The binder covers a patch of bacterial cyclic pyranopterin monophosphate synthase formed by a helix with exposed hydrophobic side chains, the charged residues at its ends, and the edge of a neighboring strand. All structures and binding outcomes here come from a computer model, not from measurement.

Target sequence: MKADSLSPSDSFSHLDDAGRARMVRVTGKADQNRRAVAEGFLQLAPETVEKLRRQALPKGDVLTVAQVAGILGAKKTAELIPLCHLLPLHHVEVGLTPERDRIRIVAAAETVGKTGVEMEALTAVVVAALTLYDMCKAVDKGMSIEGVRLLKKEKESVGERTAS

Starting binder: MSPREEAEIEAIAERLRRVLAKRPIFREMLDDPSSPFNDSQVDLLAALIYRSEGPSAELESVLEDIADTLERKYARLR

In silico complex, binder last:
Amino acid sequence: MKADSLSPSDSFSHLDDAGRARMVRVTGKADQNRRAVAEGFLQLAPETVEKLRRQALPKGDVLTVAQVAGILGAKKTAELIPLCHLLPLHHVEVGLTPERDRIRIVAAAETVGKTGVEMEALTAVVVAALTLYDMCKAVDKGMSIEGVRLLKKEKESVGERTAS
Amino acid sequence: MSPREEAEIEAIAERLRRVLAKRPIFREMLDDPSSPFNDSQVDLLAALIYRSEGPSAELESVLEDIADTLERKYARLR
Repeated sequence: MKADSLSPSDSFSHLDDAGRARMVRVTGKADQNRRAVAEGFLQLAPETVEKLRRQALPKGDVLTVAQVAGILGAKKTAELIPLCHLLPLHHVEVGLTPERDRIRIVAAAETVGKTGVEMEALTAVVVAALTLYDMCKAVDKGMSIEGVRLLKKEKESVGERTAS
Repeated sequence: MSPREEAEIEAIAERLRRVLAKRPIFREMLDDPSSPFNDSQVDLLAALIYRSEGPSAELESVLEDIADTLERKYARLR
């Protein structure tokens, strides 16, 4: 058996050498432009999707409410995921697209900072999905939130952008 | 809901209108009762923002992010 002295720091983020949770240190890192995109889906009955298109549900424009809830949720990510750094988000966008039997949710988050924003993009998707779920649950009993995943993660050095 | 809460929600709505009105697309939409985004949506969002951020939150940054996101939404729908 080789590698019988596996380093404890090899496996998981946010653990010290004793295996205790801690936030990752970032004080020595340069600021970078950082962007992440995530997606997810709320599966619904086709008839519920049609009611959403026509805004025939009792609470009005359900899609816009969920969109804004996702934006607000992304800004609260550090309150929900305790070991994530609090980040000043420069831009959060949440798009909701009705399909035949689901709503596709796509969220993008951007910052200038020392850590990525993938958790913020994912949180935006989940909070938007939960908001849709809550608003539709009286009329649709079979919903599920599915396919939540990161689509893209980018970082770019701030001092390397071309002037134009 | 208490009168104080109602007043604070209305204050958020007024600030949201001001932030939105700096963007030409919303000046036309907010003044048109038949548009997809008008005063009814502003009032609803102000209540949602109040529940999320409270009266003493750092409101300007939140409102600018919301306005930017909605501007991109409606620009793409045109």

Each variant is compared with the parent sequence, the best design so far.

## Variant 1

Binder E53 (helix 3) pairs with target K76. In helix 4, I66 touches target V68, T69 meets target I71 and V92, and R76 has no steady partner. What follows from E53R, I66W, T69I and R76S?

Prediction: The variant is far less likely to bind, by the model, and is dropped. It cannot be placed reliably. Tryptophan may crowd the interface, and arginine may repel target K76.

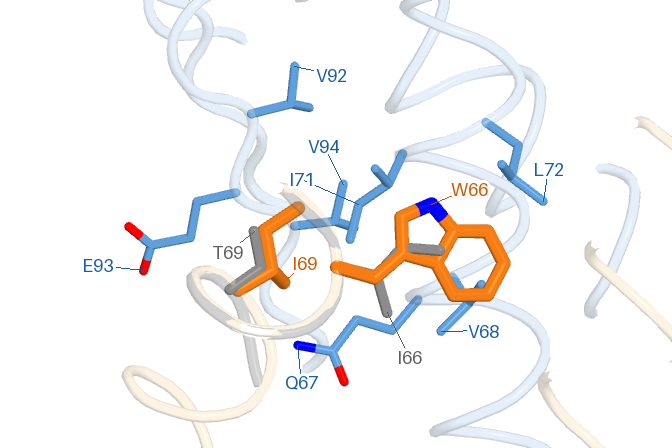
T69I and I66W overlaid on the parent's pose near target V68, I71 and V92, with old side chains gray, new ones orange and target residues blue. These views use one predicted model apiece and draw its polar contacts as dashes; the text follows the consensus of the predictions, so the two can differ.

## Variant 2

Binder L48 (helix 3) touches target V65, while D68 (helix 4) lacks a steady contact. What do L48M and D68R do?

Prediction: A much stronger binder is expected, and it becomes the parent sequence. M48 spans target V65, V68 and A69, while R68 lies against target H91 and hydrogen-bonds to it. Longer reach plausibly helps at either position.

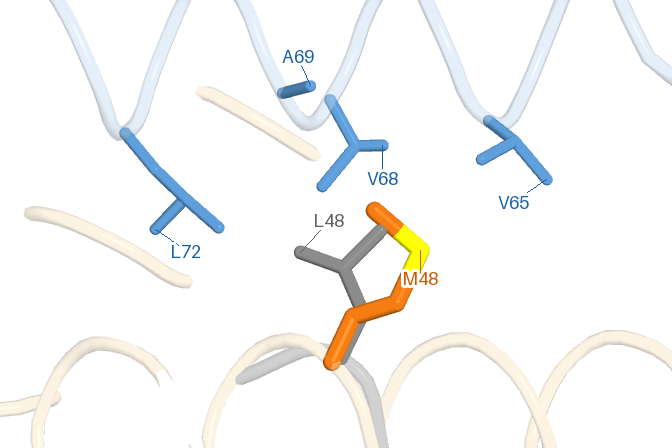
L48M with target V65, V68, A69 and L72.

## Variant 3

In helix 4, binder T69 rests against target Q67 and I71, and K73 bonds to target D61 and T64. How do T69S and K73R fare?

Prediction: The pair is predicted to be helpful and is kept. S69 hydrogen-bonds to target Q67 and the V94 backbone. R73 retains the salt bridge to target D61 and lies along L63 and Q67. The smaller serine may let the helix settle closer.

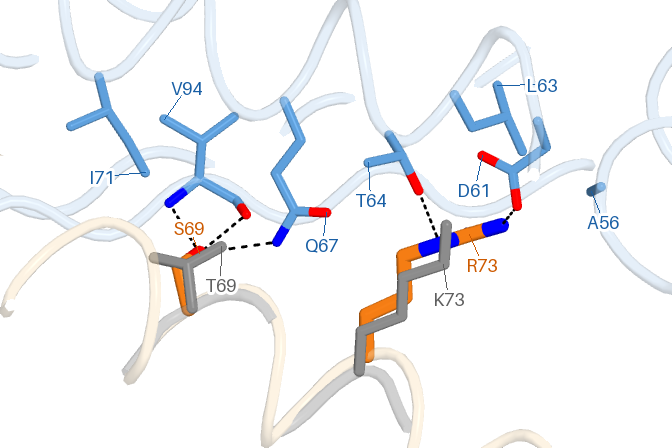
T69S and K73R with target D61, L63, Q67 and V94.

## Variant 4

Binder R68 engages target H91, and L70 (helix 4) nestles against target T64, Q67 and V68. What about R68E and L70F?

Prediction: Binding is predicted to diminish sharply, so the parent sequence stays. E68 keeps a hydrogen bond to target H91 but loses the packing. F70 has the same partners as leucine, though its rigid ring may fit them poorly.

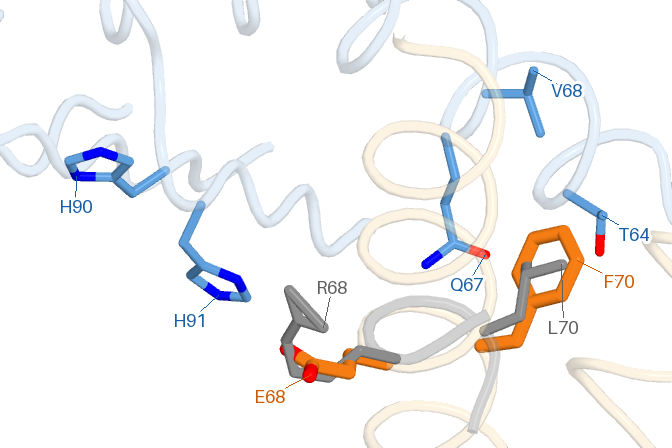
L70F and R68E with target T64, Q67, V68 and H91.

## Variant 5

Binder Q41 (helix 3) grazes target K59 and G60. D65 (helix 4) forms a salt bridge with target K75 and contacts H91 and V92. What comes of Q41D and D65Q?

Prediction: This is expected to be a weaker binder and is set aside. Q65 hydrogen-bonds to target K75 and the L89 and V92 backbones, without the salt bridge. D41 brushes target D61, where like charges may repel.

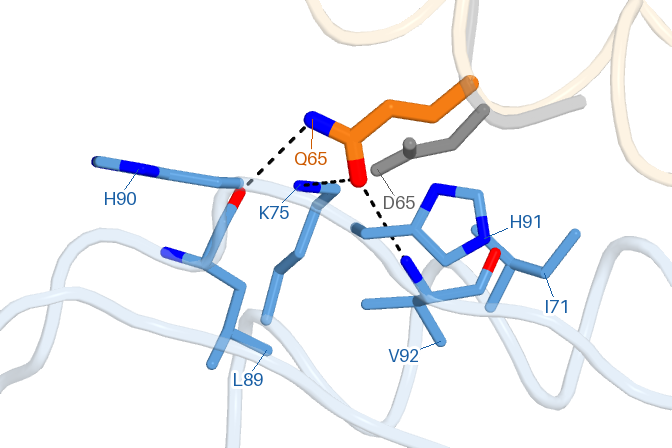
D65Q with target K75, L89 and V92.

## Variant 6

Binder M48 and L70 both meet target V68, R72 (helix 4) pairs with target E93, and loop residue P36 has no steady partner. How do P36E, M48Q, L70Q and R72Y affect binding?

Prediction: Together they are predicted to be very harmful and are discarded. No dependable pose emerges, perhaps because polar glutamines suit the hydrophobic patch poorly and tyrosine cannot form the salt bridge.

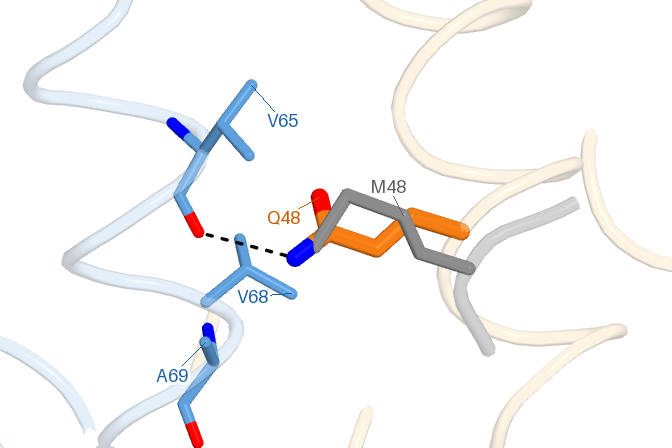
M48Q with target V65, V68 and A69.

## Variant 7

Neither binder P36 nor L77, at the end of helix 4, holds the target steadily. What is the effect of P36Q and L77K?

Prediction: The model finds binding less likely, and the parent sequence stands. Neither new residue gains a partner. Binder R73 adds contacts while L70 leaves target Q67, shifts that do not clearly explain the result.

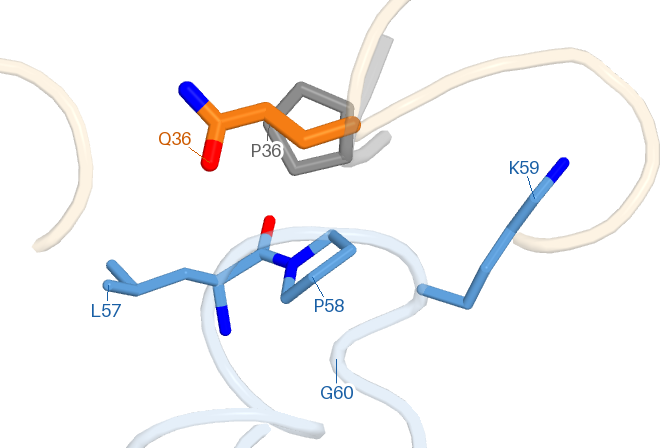
P36Q with target L57, P58, K59 and G60.

## Variant 8

In helix 3, binder Q41 skims target K59 and G60, and S52 meets target L72 and K76. In helix 4, S61 grazes target K75 and L89, and V62 touches target K75. What do Q41M, S52A, S61Q and V62T bring?

Prediction: They are predicted to boost binding and are carried forward. M41 settles against target D61 and T64, and Q61 hydrogen-bonds to the target H90 backbone. A52 and T62 keep the earlier contacts, and binder I49 reaches target L72. Wider coverage may explain the shared gain.

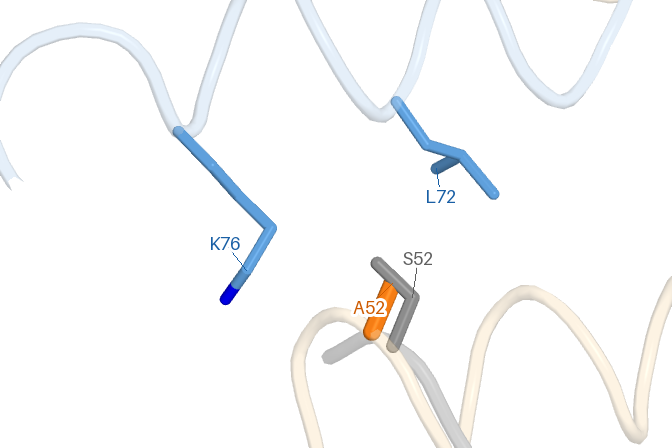
S52A with target L72 and K76.

## Variant 9

Binder I66 sits against target V68 and I71, and R73 contacts target L63, T64 and Q67. What happens with I66R and R73T?

Prediction: A far weaker binder is expected, so neither is kept. The model finds no convincing placement. Burying a charge among hydrophobic residues is a likely cost, and threonine lacks arginine's reach.

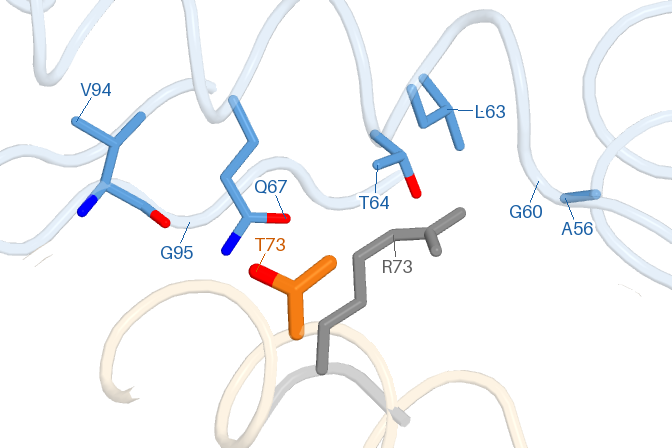
R73T overlaid on the parent's pose near target L63, T64 and Q67.

## Variant 10

Binder D65 pairs with target K75, while R73 lies along target L63 and Q67. How do D65V and R73E compare?

Prediction: The pair is predicted to be harmless but no real gain, and is not adopted. V65 touches target V92, and E73 meets target Q67, G95 and the L96 backbone. A new salt bridge from binder E53 to target K75 may offset the lost one.

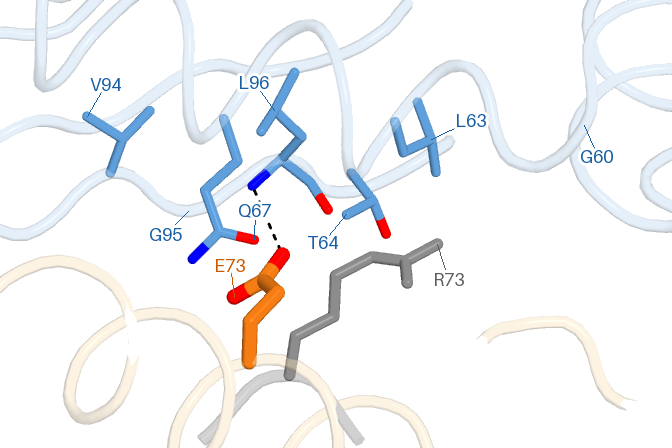
R73E with target Q67, G95 and L96.

## Variant 11

Binder A21 (helix 1) has no steady partner, and loop residue F37 just brushes target T64. What do A21R and F37L do?

Prediction: By the model, this variant is more likely to bind, and it becomes the parent sequence. Neither position changes its contacts. Elsewhere, binder L45 gains target T64 while binder L70 loses target V68, among other shifts, leaving the cause unclear.

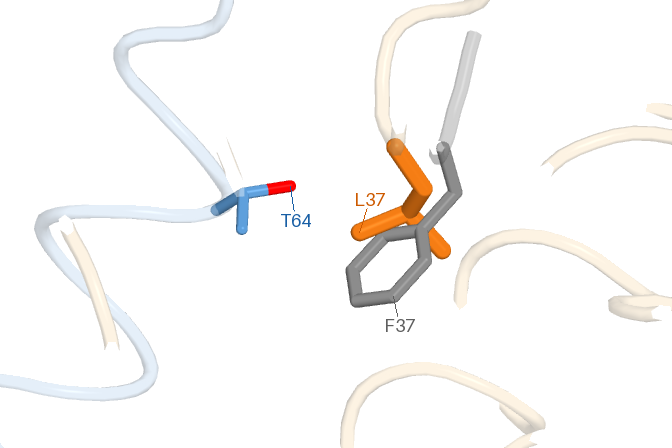
F37L with target T64.

## Variant 12

Binder M41 and M48 cover the target helix around V65, while R72 and R73 pair with target E93 and D61. What follows from M41G, M48Y, R72P and R73G?

Prediction: The set is predicted to diminish binding greatly and is dropped. Y48 shifts toward target L72, and G41, P72 and G73 lose hold of the target. Proline and glycine probably also destabilize the helices.

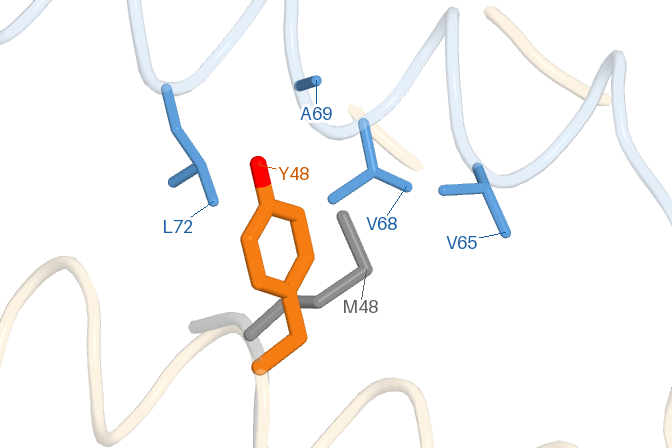
M48Y with target V65, V68, A69 and L72.

## Variant 13

Binder L37 grazes target T64, L45 (helix 3) and L70 rest against it, and R68 holds target H91. How do L37F, L45R, R68H and L70Q fare?

Prediction: Binding is much less likely in the model, so none is retained. R45 and Q70 hydrogen-bond to target T64, H68 touches target H91 and E93, and F37 has no steady partner. Binder M41 loses its packing, suggesting that the polar newcomers disrupt a hydrophobic cluster.

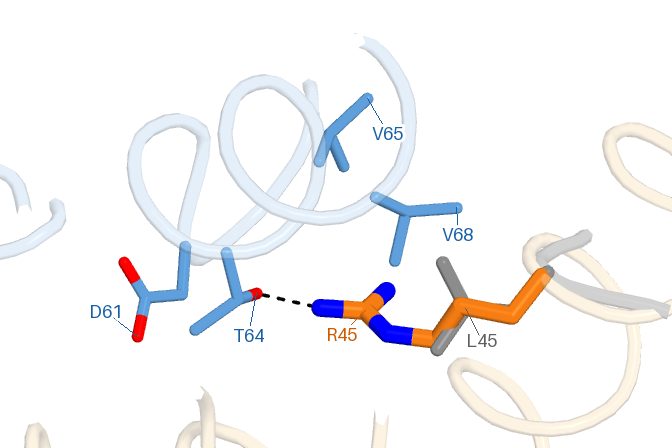
L45R with target D61, T64, V65 and V68.

## Variant 14

Binder R68 bonds to target H91, and L70 touches target T64 and Q67. What about R68V and L70A?

Prediction: These substitutions are predicted to be very harmful and are rejected. V68 of the binder scarcely reaches target H91, and A70 makes only a backbone hydrogen bond to target Q67. The shorter side chains probably leave gaps.

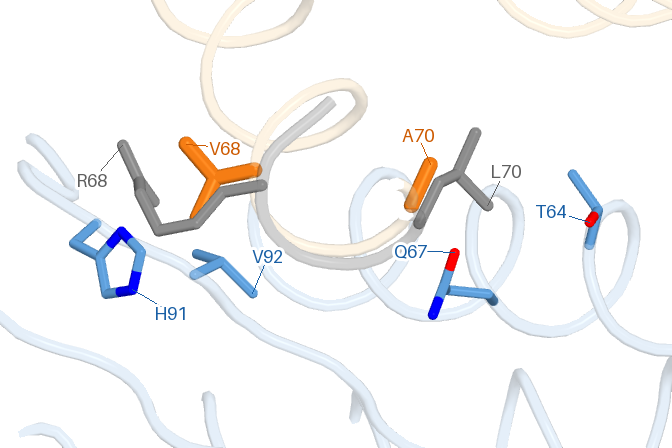
L70A and R68V with target T64, Q67 and H91.

## Variant 15

Binder L45 contacts target T64 and V68, while terminal R78 has no steady partner. What is the effect of L45I and R78A?

Prediction: Expected binding is about unchanged, and the parent sequence stays. I45 loses target T64 but still covers V68, which may suffice. A78 remains unengaged.

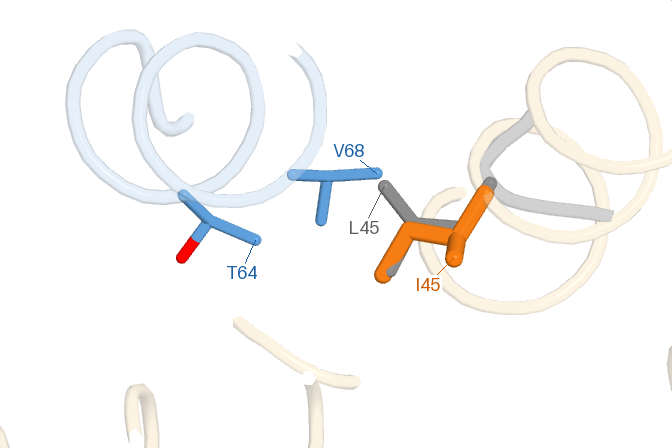
L45I with target T64 and V68.

## Variant 16

Binder L44 (helix 3) skims target V65, and L70 lies against target T64 and Q67. What comes of L44I and L70K?

Prediction: This is expected to be a much weaker binder and is discarded. I44 still only skims. K70 bonds to target D61 and T64, but binder R73 loses target Q67 and binder Y74 loses target D61. Lysine may compete with its neighbors.

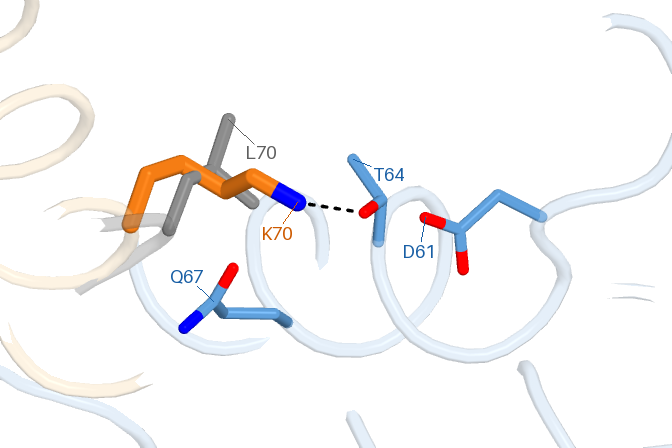
L70K with target D61, T64 and Q67.

## Variant 17

Binder A57 (loop) and A75 (helix 4) make no lasting target contact. How do A57P and A75R compare?

Prediction: They are predicted to be harmless, with no clear benefit, and are not kept. Neither new residue engages the target, which probably explains the tolerance.

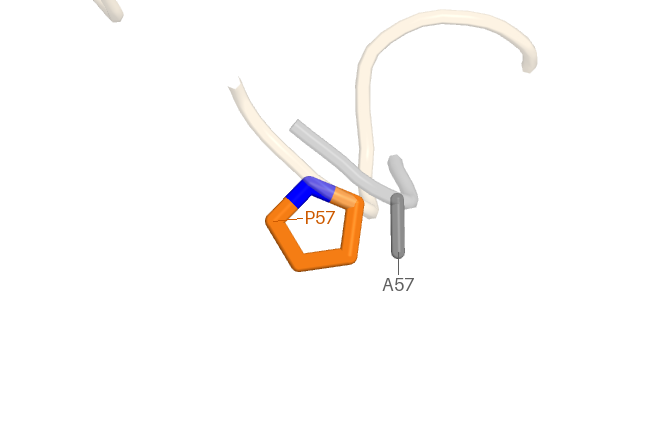
A57P, with no target residue near enough to draw.

## Variant 18

Binder L44 brushes target V65, and R73 engages target D61, L63, T64 and Q67. What happens with L44I and R73V?

Prediction: The pair is predicted to diminish binding severely and is dropped. I44 remains marginal, while V73 touches only target Q67. Losing arginine's polar bonds is a plausible cause, though L44I is never tested alone.

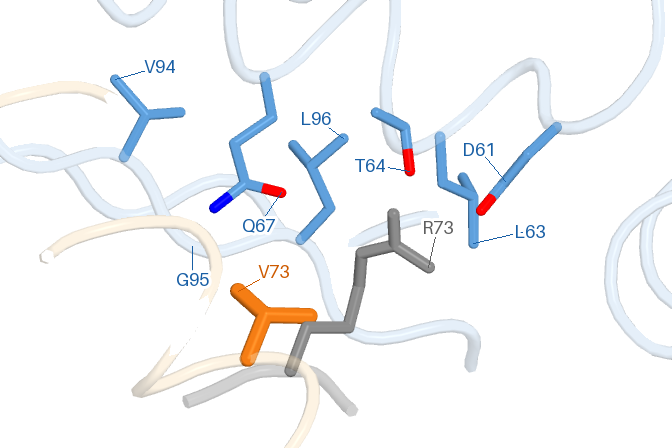
R73V with target D61, L63, T64 and Q67.

## What the target wants

The best design is variant 11, expected to be a far stronger binder than the start. It carries A21R, F37L, Q41M, L48M, S52A, S61Q, V62T, D68R, T69S and K73R.

Final binder: MSPREEAEIEAIAERLRRVLRKRPIFREMLDDPSSPLNDSMVDLLAAMIYRAEGPSAELEQTLEDIARSLERRYARLR

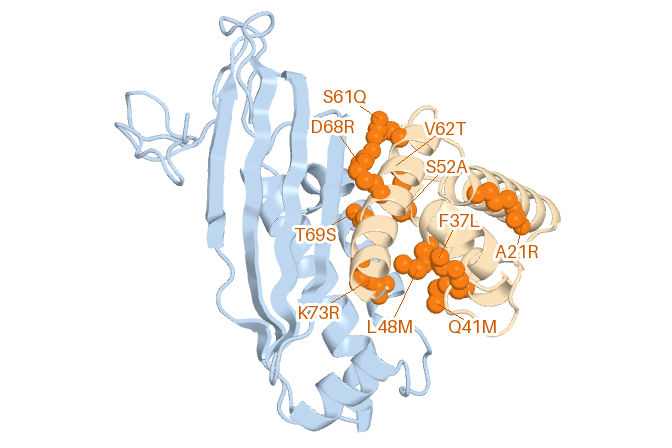
The final complex, with the target pale blue, the binder pale orange and side chains that differ from the start as orange spheres.

Because substitutions come in groups, individual preferences are inferences. The predictions favor aliphatic or methionine side chains at binder 41, 45, 48, 66 and 70, covering the target helix from T64 to I71. Every variant replacing L70 fares far worse, whether its replacement is larger, smaller, polar or charged.

Around this core, they favor polar partners: binder R68 for target H91, a small S69 for the target V94 backbone, R72 for target E93, and R73 for target D61 and Q67. Binder D65 suits target K75, although D65V with R73E is tolerated. They disfavor charges in the hydrophobic core, glycine or proline in the contacting helices, and short side chains in place of the interface arginines.